# Substitutions in a minibinder against an Asp23/Gls24 family protein

The surface covered by the binder comprised an exposed β-strand, the helix beside it and the adjoining loops of an Asp23/Gls24 family envelope stress response protein from Actinomycetes. It offered backbone groups for strand pairing and a hydrophobic patch bordered by charged side chains.

Target sequence: MTDPNTTDRDQSEDIADAVVAIDGVVGLHGGMFGEAATYLPGRRIAGIRIGEDGTEVHVTLEFGVSVRETADAVRRTVAAMIDGPIHVTVEDIVRV

Starting sequence of the 76-residue binder: NPFTVRLPAKGGSPAARRRRLERALAFVREHFGSPLIIEALRKAIREGKPLVIPDARELDDNANRALLAVAEILKQ

Backbone model:
Amino acid sequence: MTDPNTTDRDQSEDIADAVVAIDGVVGLHGGMFGEAATYLPGRRIAGIRIGEDGTEVHVTLEFGVSVRETADAVRRTVAAMIDGPIHVTVEDIVRV
Amino acid sequence: NPFTVRLPAKGGSPAARRRRLERALAFVREHFGSPLIIEALRKAIREGKPLVIPDARELDDNANRALLAVAEILKQ
Repeated sequence: MTDPNTTDRDQSEDIADAVVAIDGVVGLHGGMFGEAATYLPGRRIAGIRIGEDGTEVHVTLEFGVSVRETADAVRRTVAAMIDGPIHVTVEDIVRV
Repeated sequence: NPFTVRLPAKGGSPAARRRRLERALAFVREHFGSPLIIEALRKAIREGKPLVIPDARELDDNANRALLAVAEILKQ
């Protein structure tokens, strides 16, 4: 019997969960104007936009990390989950 | 695949944001000398726009440390 609370997940939600689990990633970031998001019925997945030209992932990183290495870890993680080019944008760096 | 960094100087007036960018530029020139970060800061100041590193693959260790210092200064 299927759990009635979790029957339909969008791929953007799976990508978001995987990205926020990466060491050095504080969270997803919707862009300066909220423009980087996936809109679903009743909810918005910030920081993930899936399109014809690839997948955009927008993140906030933890202060002190290697930006290059952490962004590449994000790219590699997402590349394992969806076909096409992966574009990672670091939108903020914050202390936690 | 390119990795982009885009750091807005959030908060304050446009003049306050420009002053933080100018302080960051002076600090990077004095303590790091990273050409990549210096040019990105000069462009941000000149254009009145966020700091952008179009391809973060170009960040060597010194540039990464400079960028982290910039991120700190931009939040002051």

In the starting design, the binder's first strand paired with target V88 and V90. Its third helix lay across target F63 to V67 and D92 to R95, while the preceding loop reached target V67 and R68.

Every structure and binding effect described here was predicted by computation, not measured. All substitutions were made in the binder, and each variant was compared with its parent, the best design at that point.

## The paired strand and its flanking contacts

F3L/D55N replaced binder F3, which rested against A71, D72 and R75 of the target helix, and binder D55, a loop residue with no lasting target contact. Predicted engagement with the target faded sharply. The leucine touched target A71 and V88, binder R57 came near target D72 and R75, and binder N64 lost its hydrogen bonds to the target backbone. The interface appeared to have shifted, although neither substitution could be blamed alone.

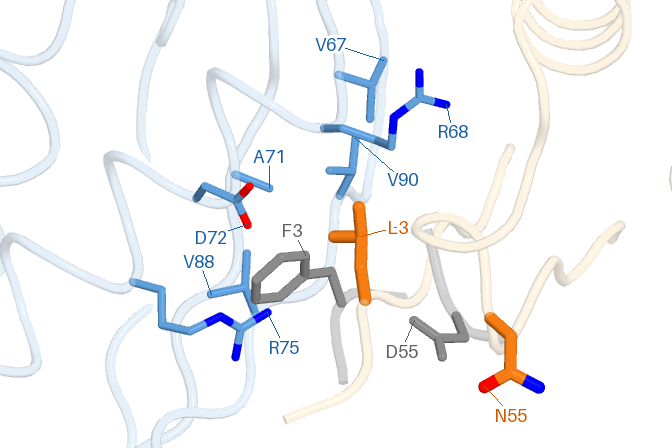
F3L/D55N with target V67, R68, A71, D72, R75, V88 and V90; close-ups show old side chains in gray, new ones in orange and target residues in blue. Here and below, any dashes link polar atoms that lie close in one sampled model; the description keeps to bonds found in a majority of the models.

T4H/E72Y altered binder T4, whose backbone paired with target V88 and V90, and binder E72, which lay against target F63 and formed a salt bridge with target R95. Binding was predicted to be greatly weakened relative to the parent. Histidine preserved the pairing, but tyrosine only grazed target F63 and gave up the salt bridge, a plausible contributor to the decline.

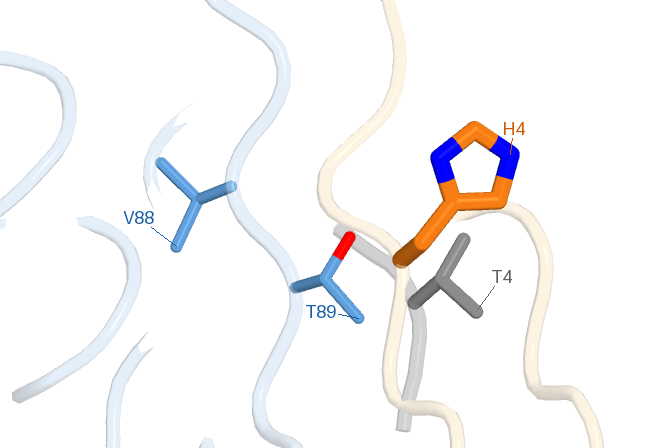
T4H beside target V88 and T89.

T4I changed the same strand-pairing threonine alone. Given this substitution, binding was expected to be diminished. Isoleucine kept the backbone hydrogen bonds and added packing against target T89, while binder K75 lost its hydrogen bond to the backbone of target I93. The local contacts did not explain the decline.

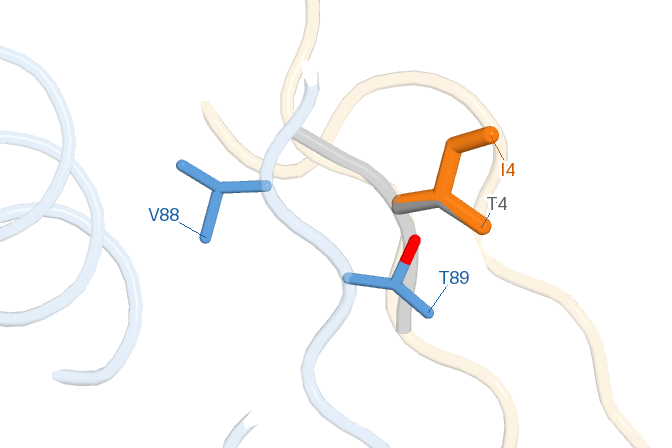
T4I beside target V88 and T89.

N64H/A71L enlarged two residues of the binder's third helix: N64, which hydrogen-bonded to the backbone of target V65 and V67, and A71, which touched target I93. The complex was predicted to form far less readily. No reliable binding arrangement emerged, so crowding at either site remained a conjecture.

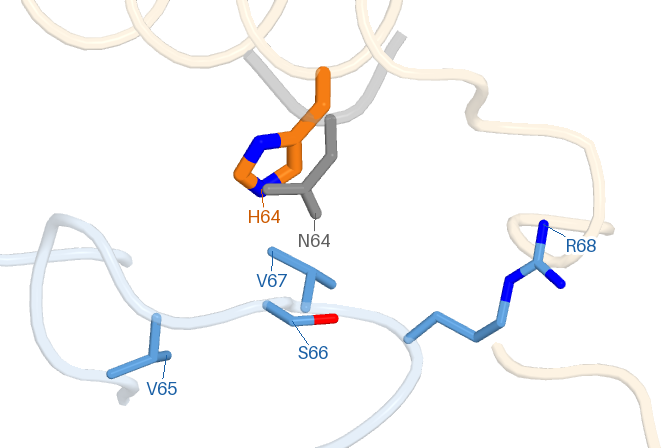
N64H with target V65, S66, V67 and R68.

F3Q put a polar side chain in place of the ring lying on target A71, D72 and R75. Relative to the parent, it was predicted to favor complex formation, and it was carried forward. Glutamine still touched target A71 and hydrogen-bonded to the backbone of target D72. A flexible, polar residue may have suited this partly charged helix face better than an aromatic one.

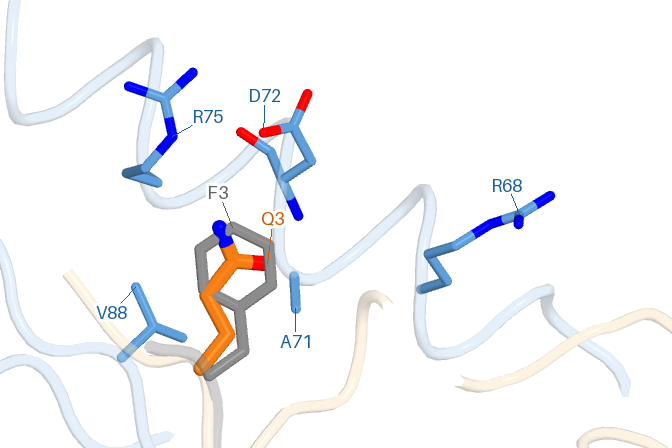
F3Q with target R68, A71, D72, R75 and V88.

A56W/L67F introduced aromatic groups at binder A56, which grazed target V67 and R68, and binder L67, which contacted target V67. In the model, binding was essentially untouched, and the parent was retained. Tryptophan spread over target R68, A71, D72 and V88, and phenylalanine reached target V67 and I93. These gains may have been offset by the repositioning of binder Q3 and the loss of pairing between binder T4 and target V88.

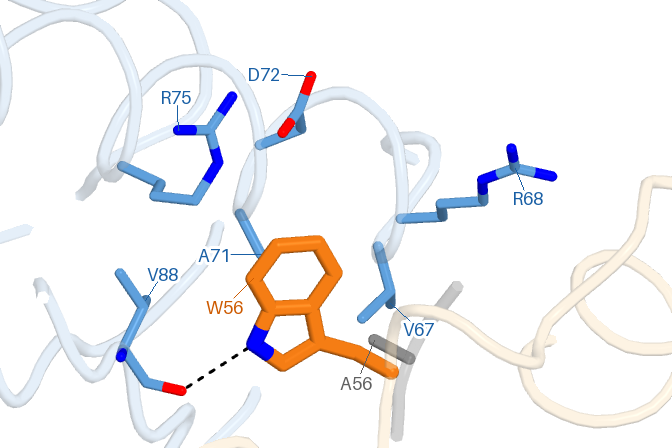
A56W with target V67, R68, A71, D72, R75 and V88.

## The binder's helices and neighboring positions

A71S added a hydroxyl to the binder alanine facing target I93. Predicted engagement intensified, and the substitution joined F3Q in the parent. Serine kept the contact with target I93 without gaining a hydrogen bond to the target, while binder P8 settled against target M32. A small side chain appeared to fit, but the contacts gave no clear reason for serine's advantage.

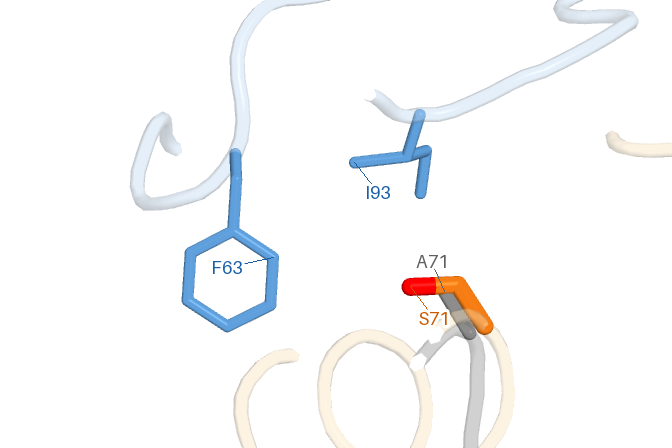
A71S with target F63 and I93.

E72D shortened the acidic side chain that met target F63 and R95. The prediction was for roughly unchanged binding, and the substitution was not adopted. Aspartate retained both the packing and the salt bridge, suggesting that charge mattered more here than length.

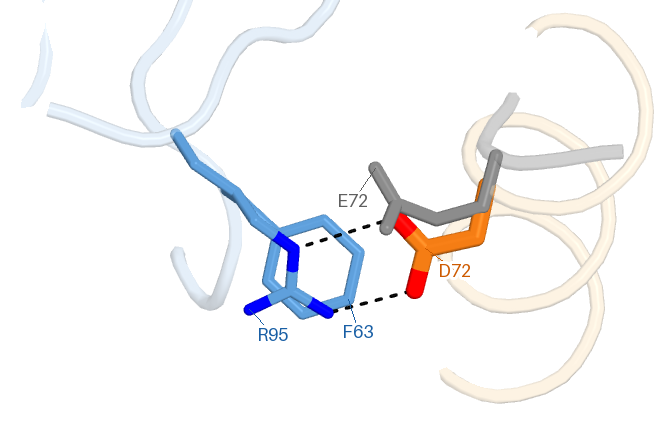
E72D with target F63 and R95.

N64Q lengthened by one methylene the amide that bonded to the backbone of target V65 and V67. Binding was expected to be greatly diminished. Glutamine made the same contacts, but binder Q3, P8 and K10 lost theirs with target V88, M32 and D92, respectively. Accommodating the longer side chain may have displaced the binder elsewhere.

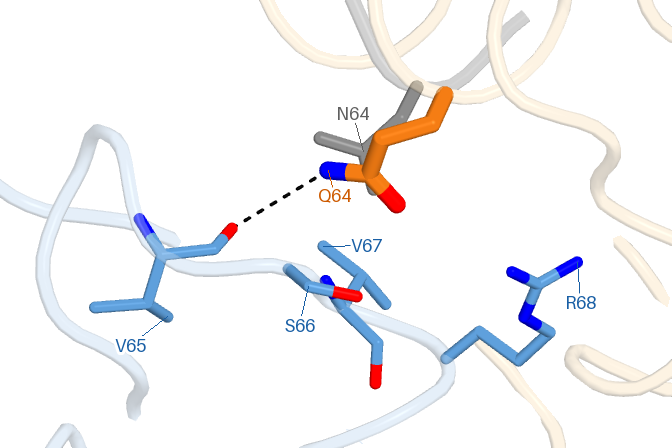
N64Q with target V65, S66, V67 and R68.

R23A truncated an arginine in the binder's first helix that had no persistent contact with the target. The complex was predicted to form about as readily as before, and the parent stood. Alanine also stayed clear of the target, consistent with a position outside the interface.

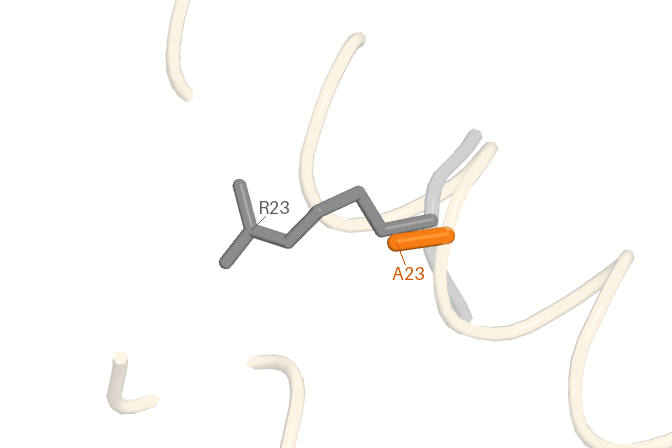
R23A, with no target residue near enough to be drawn.

S71Q extended the small binder residue next to target I93. Relative to the parent, it seemed in the model to disfavor complex formation. Glutamine reached target F63 and hydrogen-bonded to target D92 and the backbone of target I93, yet binder L7 and P8 parted from target D92 and M32, respectively. The added bulk may have cost more along the binder's strand than the new bonds repaid.

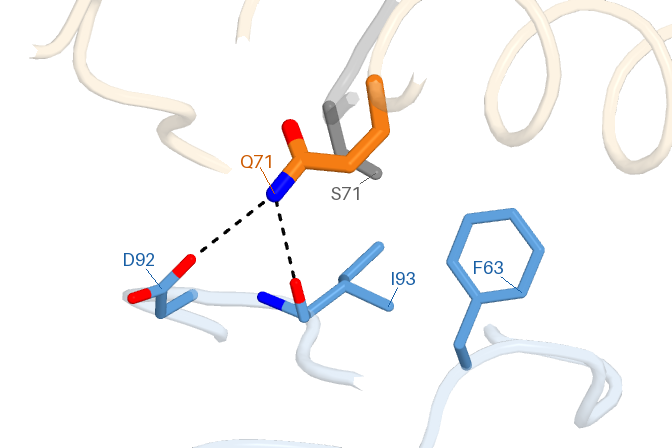
S71Q with target F63, D92 and I93.

Q3E/N64S placed a charge at binder Q3, then resting on target A71, R75 and V88, and shortened binder N64, which held the backbone of target V65 and V67. Binding was predicted to be severely compromised. Glutamate formed a salt bridge with target R75 but lay near the like-charged target D72, and serine made no stable target contact. Loss of the asparagine's hydrogen bonds was a likely cause, although this pair alone could not establish it.

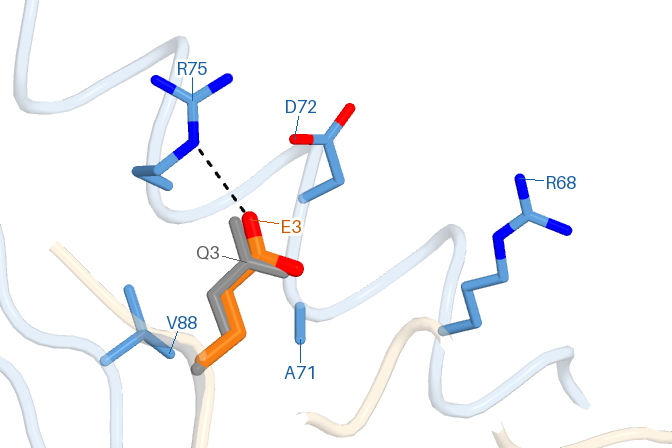
Q3E, from the Q3E/N64S variant, with target R68, A71, D72, R75 and V88.

E72K reversed the charge of the residue that met target F63 and R95. Modelled engagement faded markedly. Lysine held neither partner, probably because a positive side chain could not replace the salt bridge and would be repelled by target R95. This reading also fitted the tolerance of aspartate and the decline of the tyrosine-containing variant.

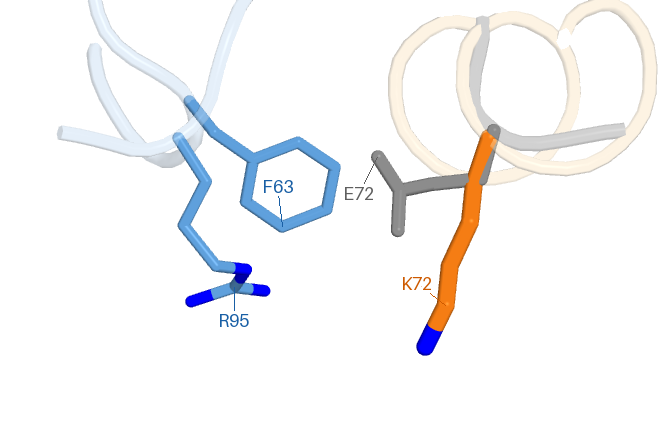
E72K with target F63 and R95.

L67S exchanged a leucine that only brushed target V67 and I93 in this parent for a small polar residue. Predicted binding was much weaker, and the binder could not be placed on the target with confidence. The leucine may have supported the binder's third helix or shielded the hydrophobic patch, roles that the earlier phenylalanine could also have filled.

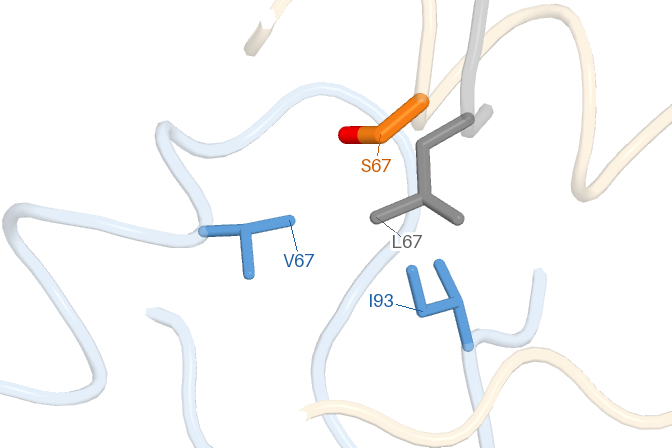
L67S with target V67 and I93.

## The binder's N-terminal segment and the contacts around the target helix

Q3E was next made alone, replacing the glutamine on target A71, R75 and V88. Binding was expected to be largely unaltered, and glutamine was kept. Glutamate preserved the packing, and its attraction to target R75 may have been balanced by repulsion from target D72. This result pointed to N64S as the main liability in Q3E/N64S.

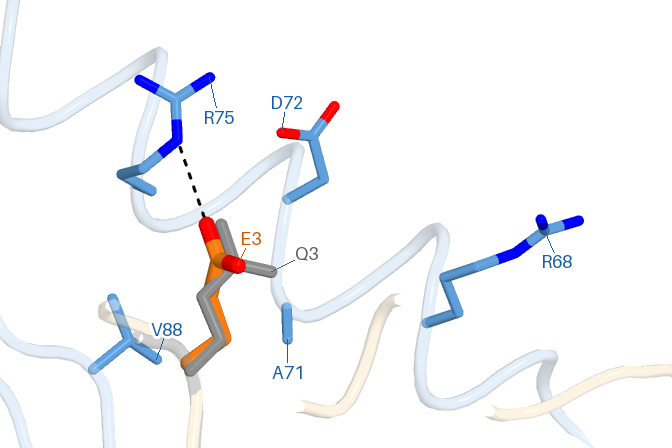
Q3E with target R68, A71, D72, R75 and V88.

L59W enlarged the binder loop residue that sat against target V67. The complex was predicted to form much less readily. Tryptophan contacted target V67 and R68, with a backbone hydrogen bond to the latter, but binder N64 lost its bond to target V65, and binder Q3 and P8 lost packing. The indole may have been too large to leave the nearby asparagine seated.

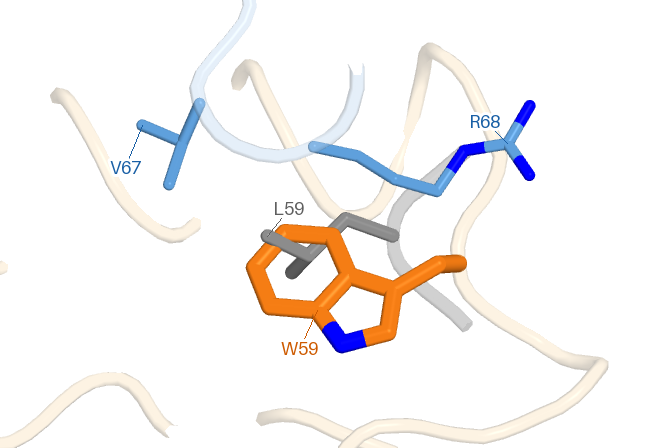
L59W with target V67 and R68.

P2R/P8R replaced the prolines flanking the binder's first strand, of which P2 lightly touched target H87 and V88 and P8 lay on target M32. The pair was predicted to favor complex formation and was carried forward. Binder R2 packed against target H87 and extended the backbone pairing with target V88, while binder R8 kept the contact with target M32 and formed a salt bridge with target E91. Binder K10 lost its salt bridge to target D92. Unlike proline, arginine offers a backbone NH and a positive charge, so either substitution may have contributed.

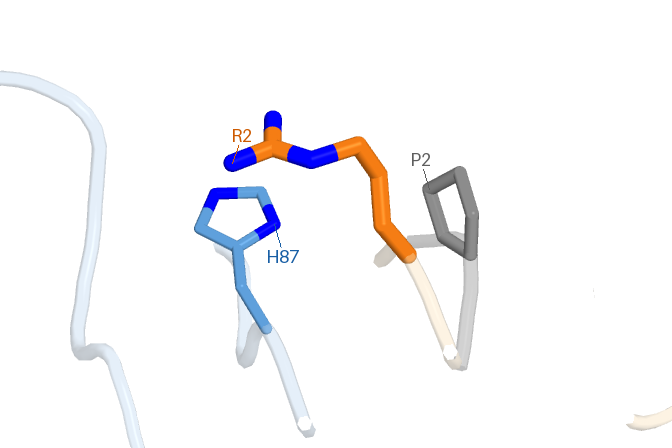
P2R beside target H87.

N64L replaced the amide bonded to target V65 and V67 with a nonpolar group of similar size. Binding was predicted to be compromised. Leucine, whose side chain cannot form hydrogen bonds, lay against target R68 instead, and binder L59 and L68 lost contact with target V67 and G64, respectively. A new salt bridge between binder D61 and target R68 apparently did not make up for these losses.

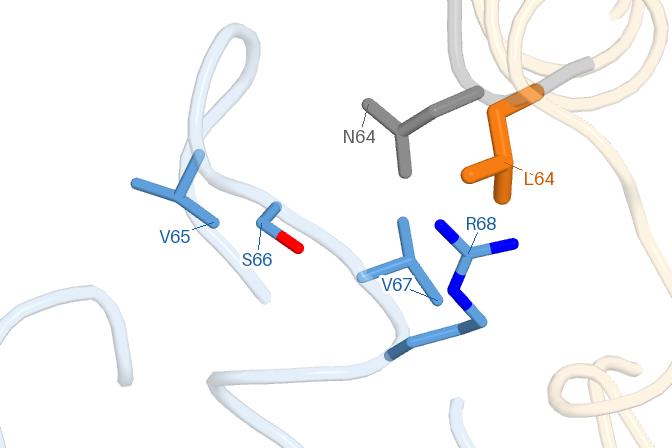
N64L with target V65, S66, V67 and R68.

R6Y changed a strand residue that touched target T89, paired with target V90 and formed a salt bridge with target E91. Predicted engagement faded. Tyrosine preserved the packing and pairing but not the salt bridge, and binder L7, L67 and S71 also lost contacts. Although binder K10 regained target D92, a positive charge at position 6 appeared to suit this acidic stretch better.

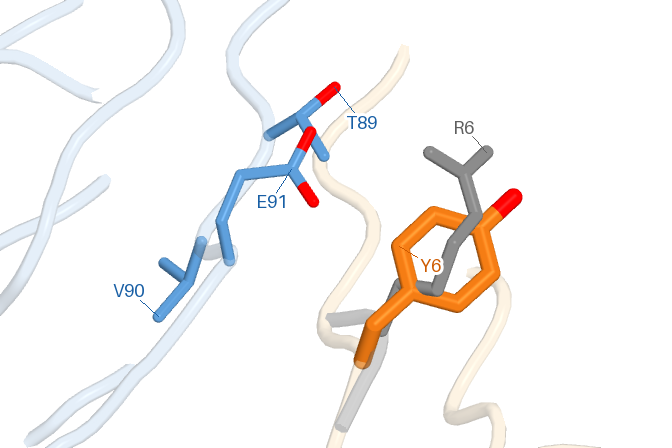
R6Y with target T89, V90 and E91.

## The interface as a whole

The best design carried P2R/F3Q/P8R/A71S. It was predicted to bind far better than the starting design, and its interface was modelled with confidence.

Final sequence: NRQTVRLRAKGGSPAARRRRLERALAFVREHFGSPLIIEALRKAIREGKPLVIPDARELDDNANRALLAVSEILKQ

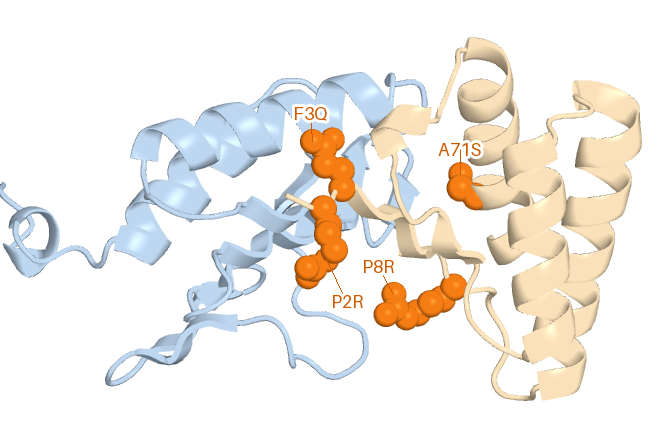
The final complex, with the target in pale blue, the binder in pale orange and side chains that differ from the start as orange spheres.

The predictions favored a binder strand paired with target V88 and V90 through positions 2, 4 and 6. Threonine was preferred to isoleucine at position 4, and arginine at position 6 complemented target E91. Arginines at positions 2 and 8 were favored over prolines, although only tested together. Position 3 suited glutamine or glutamate, facing the partly charged target helix.

On the binder's third helix, the predictions favored asparagine at position 64 against the backbone of target V65 and V67, a small residue such as serine at 71, and an acid at 72 opposite target R95. Leucines at binder positions 59, 67 and 68 covered the hydrophobic patch of target F63, V67 and I93, and binder K75 paired with target D92, although positions 68 and 75 were never varied.

The predictions argued against replacing binder N64, even with glutamine, and against tryptophan at 59, serine at 67, a longer side chain at 71, or loss of the complementary charges at 6 and 72. Larger side chains that gained local contacts often lost others across the interface, without any predicted benefit to binding.